# Antibody substitutions against a basic surface of an HNH domain protein

Let's begin with the surface the binder covered: a patch of helix and loop, rich in arginine and lysine, with prolines and exposed backbone alongside. It belonged to our target, an HNH domain-containing protein from Xanthomonadaceae. Every structure and binding effect here was computed, and none was measured.

The target: MSNKRLKSLRIRAFHAQSGCCFYCDLPMWLALPNELGLIPRSARPYQCTAEHLIAKQDGGLDVPENIVAAHTRCNQGRHKRQGPAPSPDVFKQLVRKRLAMGRWWPTPPTGTHIGC

The starting antibody Fv: VH: EVQLVESGGGLVQPGGSLKLSCAASGFTSSDSTMNWVRQAPGKGLEWVARILNSYYSYDTYYADSVKDRFTISRDDSKNTAYLQMNNLKTEDTAVYYCARDSSTFGGDFAYWGQGTLVTVSS VL: QTVVTQEPSLTVSPGGTVTLTCGSSTGAVEDDDIVNWVQQKPGQAPRGLIGSMNNRLSGTPARFSGSLLGGKAALTLSGVQPEDEAEYYCLLLGDDVDVFGGGTKLTVL

I'll call the binder's heavy and light chains HC and LC, each numbered sequentially. Every candidate was compared with the current lead, initially this Fv.

## HC R50Y + HC Y56M

The predicted effect of HC R50Y + HC Y56M was reduced target engagement. The arginine had sat against like-charged target R103, while the original tyrosine lay on target G102 and P108 and hydrogen-bonded to the W105 backbone. The candidate had no reliable pose, leaving the cause open.

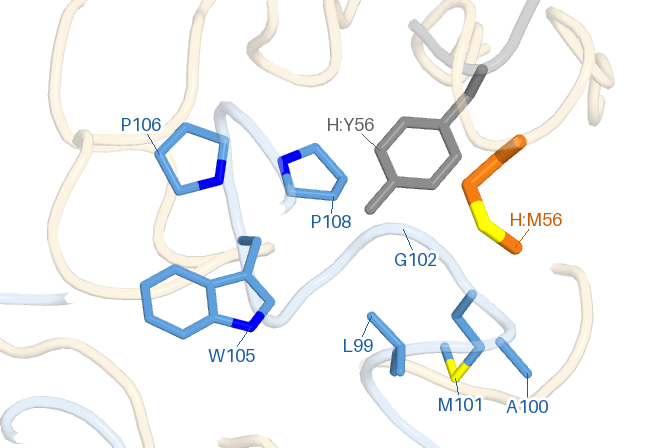
HC Y56M near target G102, W105 and P108, with the old side chain gray, the new orange and target residues blue. Only one of the repeated predictions is pictured each time, with dashes for its possible hydrogen bonds; a bond that most other predictions lack is treated as absent in the text.

## HC Y56Q

With HC Y56Q alone, predicted binding suffered. Its placement was uncertain, but glutamine, although able to hydrogen-bond, presumably could not replace a ring resting on proline.

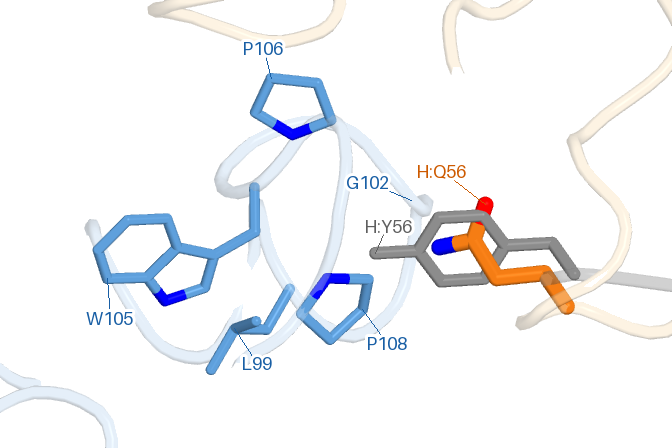
HC Y56Q beside target G102, W105 and P108.

## HC Y56S

HC Y56S made the modelled binder less sticky. No dependable pose emerged; serine kept a hydroxyl but probably lacked tyrosine's reach and packing surface.

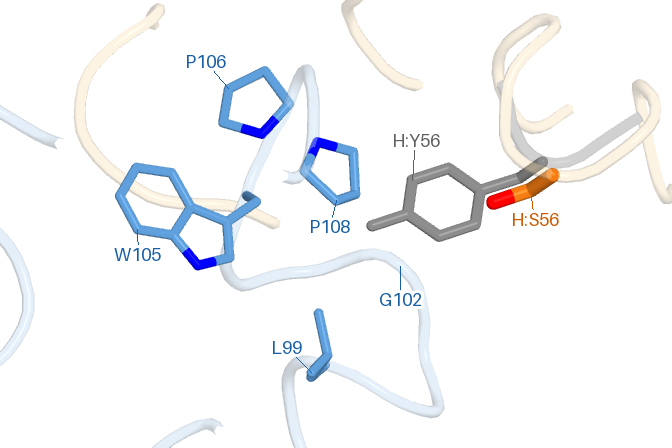
HC Y56S laid onto the lead's pose, near target G102, W105 and P108.

## HC R50D + HC G106W

Next came HC R50D + HC G106W, which diminished computed binding. The glycine's backbone had hydrogen-bonded to that of target R103. Tryptophan may have crowded that approach, but with paired changes and an uncertain pose, I can't separate their effects.

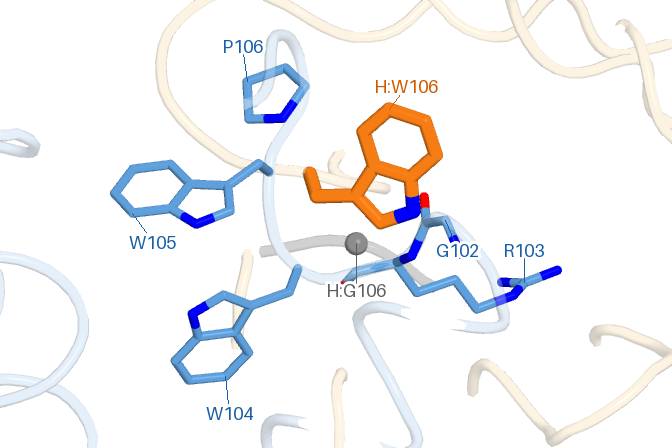
HC G106W beside target G102 through P106.

## LC I34V

Predicted engagement fell with LC I34V. Isoleucine had nestled against target R98, M101 and R103. The candidate could not be placed reliably, but the result suggested that even one carbon's worth of packing mattered.

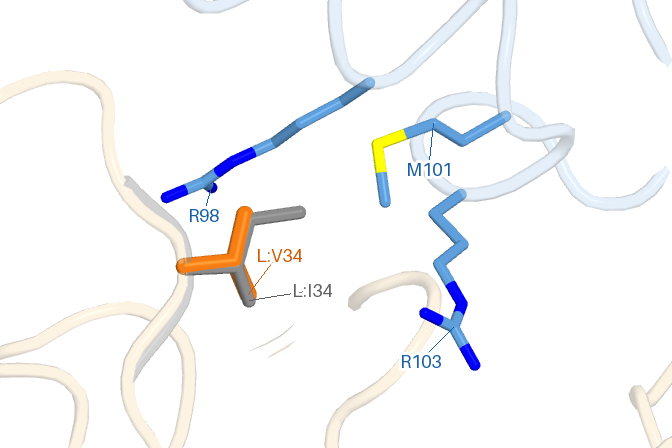
LC I34V laid onto the lead's pose, near target R98, M101 and R103.

## HC F105R + LC D98F

As for HC F105R + LC D98F, modelled binding suffered. The original phenylalanine had only grazed target R73, whereas the aspartate formed a salt bridge with target R103. New contacts were unresolved, though a more positive binder plausibly suited this basic surface less well.

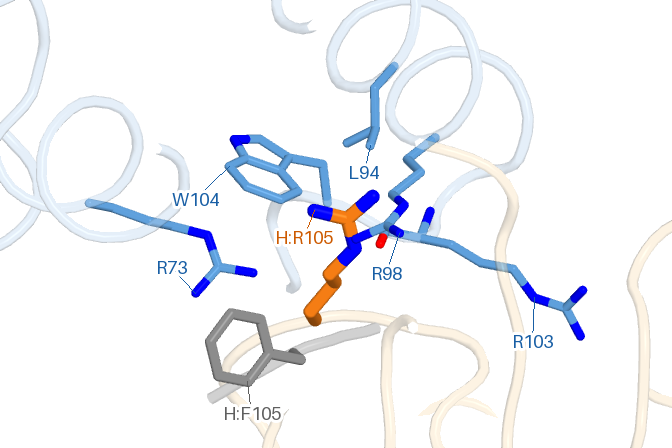
HC F105R laid onto the lead's pose, near target R73, R103 and W104.

## LC L93H + LC G94A

LC L93H + LC G94A was predicted to leave the binder less sticky. Leucine had rested on target R103, and glycine skimmed target M101 and R103. Without a trustworthy pose, poorer packing or a constrained loop remained guesses.

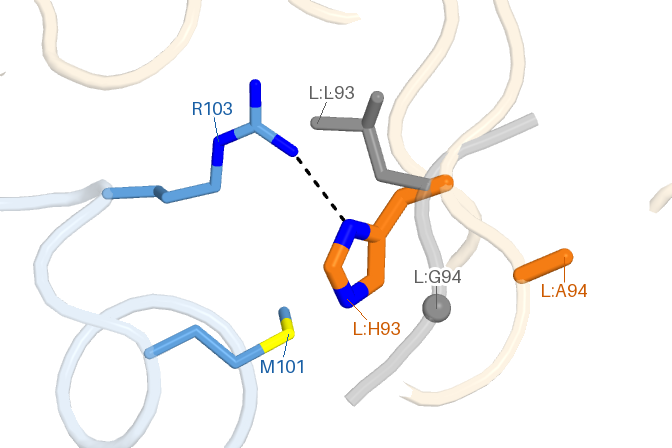
LC L93H + LC G94A beside target M101 and R103.

## LC D98Y

Now consider LC D98Y, which diminished predicted binding. The geometry was uncertain, but neutral tyrosine could not form aspartate's salt bridge with target R103, a likely explanation.

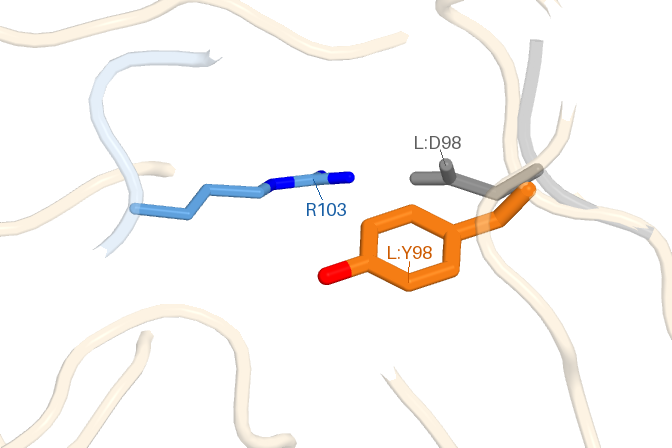
LC D98Y laid onto the lead's pose, near target R103.

## HC D101T + LC L93V

The computed effect of HC D101T + LC L93V was weaker engagement. The aspartate had made no consistent target contact, while leucine leaned on target R103. Shorter valine perhaps lost that support, though no clear pose confirmed it and neither change was isolated.

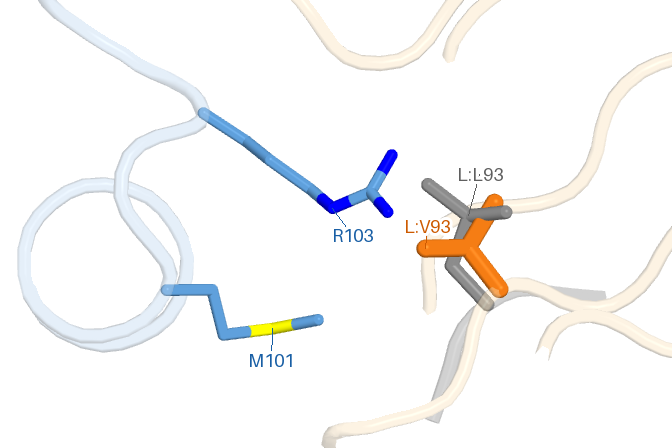
LC L93V beside target M101 and R103.

## HC Y56S + LC D31W

With HC Y56S + LC D31W, predicted binding suffered. Serine had already fared worse alone, and tryptophan replaced an aspartate paired with target R81. The pose was unsettled, and any extra cost of removing that charge was unknown.

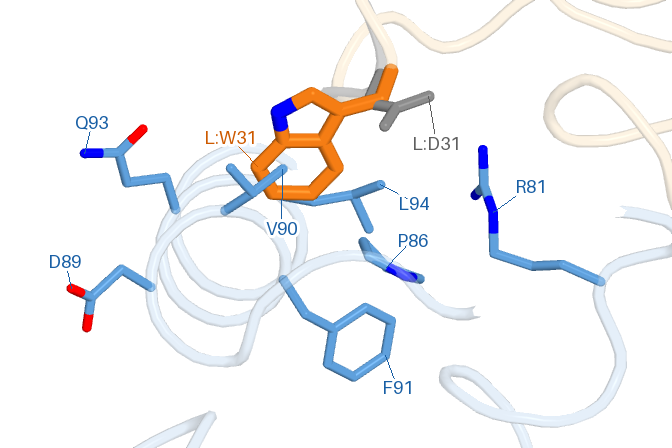
LC D31W laid onto the lead's pose, near target R81, F91 and L94.

## HC Y56V

HC Y56V rendered the modelled binder less sticky. No convincing pose emerged, but hydrophobicity alone apparently could not replace tyrosine's broad ring and its hydrogen bond to target W105.

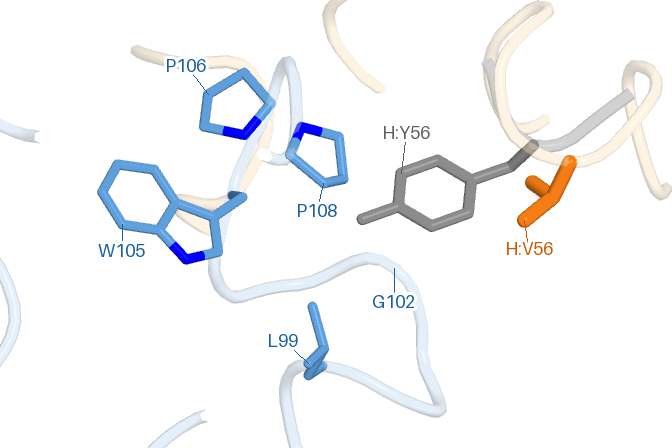
HC Y56V laid onto the lead's pose, near target G102, W105 and P108.

## HC D101T + HC F105M

Next came HC D101T + HC F105M, which enhanced predicted binding and became the current lead. Threonine, like aspartate, made no lasting target contact. Methionine brushed target R73, as phenylalanine had, along with R103, W104 and P106.

Elsewhere, LC D32 gained a salt bridge with target R81, LC D31 a hydrogen bond to the target G83 backbone, and the LC L68 backbone one to target Q82. HC R50 stopped pressing on target R103. The interface may have resettled, since the local contacts explained little.

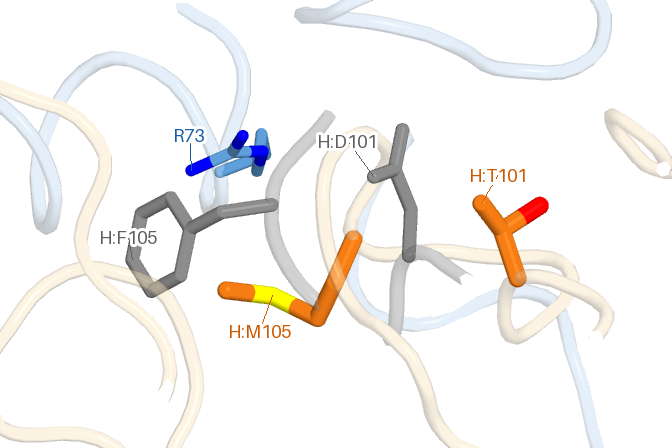
HC D101T + HC F105M with target R73.

## HC Y56E + LC G94L

Predicted engagement dropped sharply with HC Y56E + LC G94L. In the current lead, tyrosine covered target G102 and P108 and hydrogen-bonded to the L99 and W105 backbones, while the glycine's backbone bonded to target R103. The new arrangement was unclear; losing the ring and crowding the loop could both have contributed.

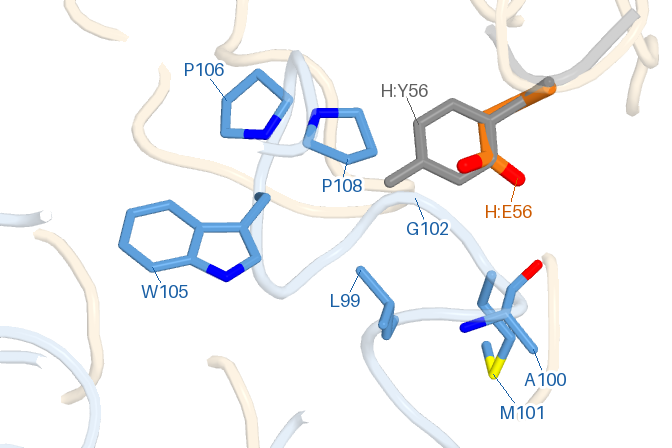
HC Y56E laid onto the lead's pose, near target L99, G102, W105 and P108.

## LC M53R

As for LC M53R, computed binding improved, and this candidate became the current lead. Methionine had found no steady partner on the target. Arginine lay against target G77 and hydrogen-bonded to the G77 and K80 backbones. A long hydrogen-bond donor suited exposed carbonyls, apparently enough to outweigh the like charge of nearby target R81.

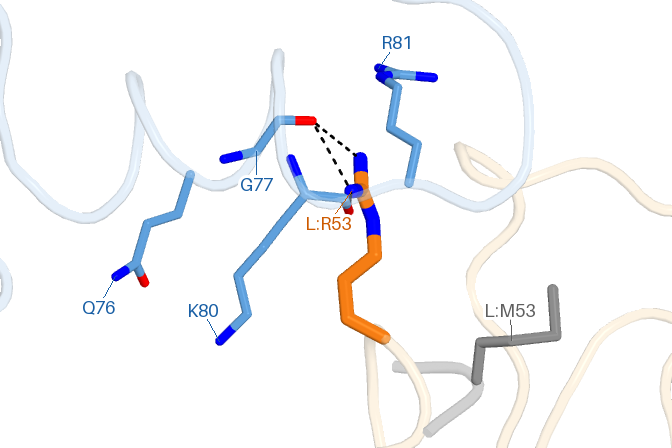
LC M53R near target G77, K80 and R81, with the old binder laid onto the new pose.

## HC Y56S + LC D32W + LC I34R

HC Y56S + LC D32W + LC I34R made the modelled binder far less sticky. Besides the tyrosine, it replaced an aspartate that paired with target R81 and touched L94, and an isoleucine lying against target R98 and R103. No reliable pose emerged, but lost packing and charge repulsion plausibly added up.

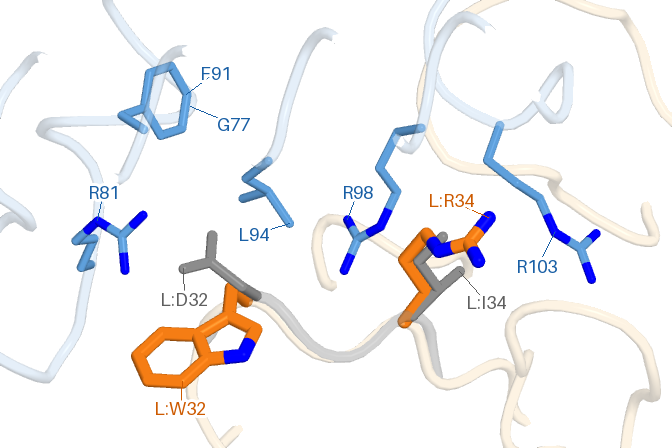
LC D32W + LC I34R laid onto the lead's pose, near target R81, L94, R98 and R103.

## HC M105F + HC G107T + LC D96E

Now consider HC M105F + HC G107T + LC D96E, which enhanced predicted binding and became the current lead. Threonine packed against target R103, where glycine had made no stable contact. The restored phenylalanine grazed target P106 instead of methionine's R73, and glutamate, like aspartate, only skimmed target M101. The added packing offered a plausible reason, but no candidate isolated it.

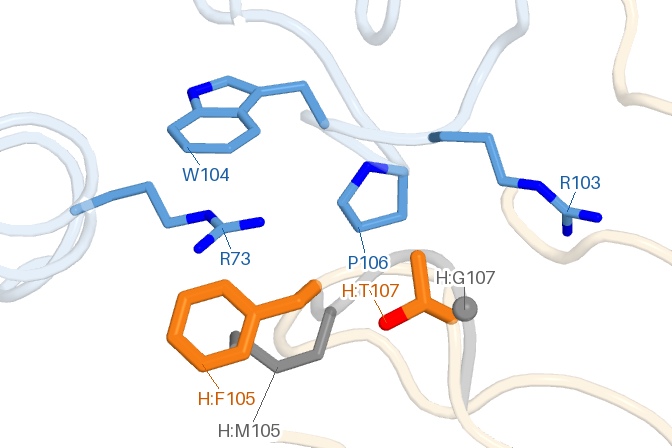
HC M105F + HC G107T beside target R73, R103, W104 and P106.

## What this target wanted from a binder

That candidate was the best overall, with a confidently modelled interface and far better predicted binding than the start. It carried HC D101T + HC G107T + LC M53R + LC D96E.

Its sequence: VH: EVQLVESGGGLVQPGGSLKLSCAASGFTSSDSTMNWVRQAPGKGLEWVARILNSYYSYDTYYADSVKDRFTISRDDSKNTAYLQMNNLKTEDTAVYYCARTSSTFGTDFAYWGQGTLVTVSS VL: QTVVTQEPSLTVSPGGTVTLTCGSSTGAVEDDDIVNWVQQKPGQAPRGLIGSRNNRLSGTPARFSGSLLGGKAALTLSGVQPEDEAEYYCLLLGDEVDVFGGGTKLTVL

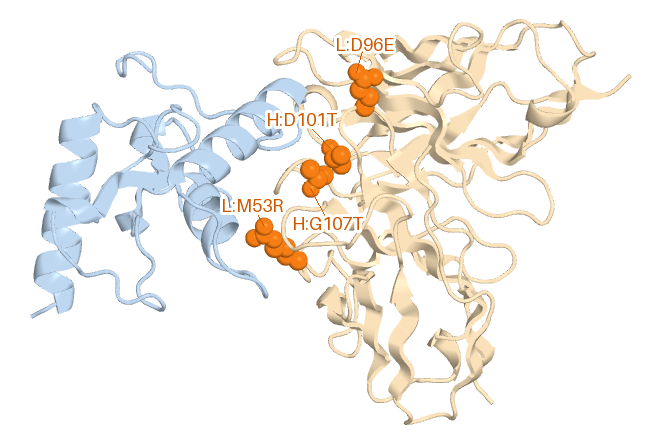
The whole final complex, with the target pale blue, the binder pale orange and side chains differing from the start as orange spheres.

So what did the predictions favor? Around target R103, they favored an acid at LC D98 and packing from LC I34, probably helped by LC L93 and HC T107. Against target G102 and P108, they favored tyrosine at HC Y56, offering both a ring and a hydrogen bond to backbone.

Along the remaining basic surface, the best model paired LC D32 with target R81 and LC D95 with target K97. LC D31 and LC R53 reached exposed target backbone, so even a positive side chain could be favored where it had hydrogen bonds to make.

The predictions argued against replacing HC Y56, shortening LC I34 or removing the charge at LC D98. Enlarging HC G106 or LC G94, replacing LC L93, and putting tryptophan at LC D31 or LC D32 also looked unfavorable, although that evidence came only from combined substitutions.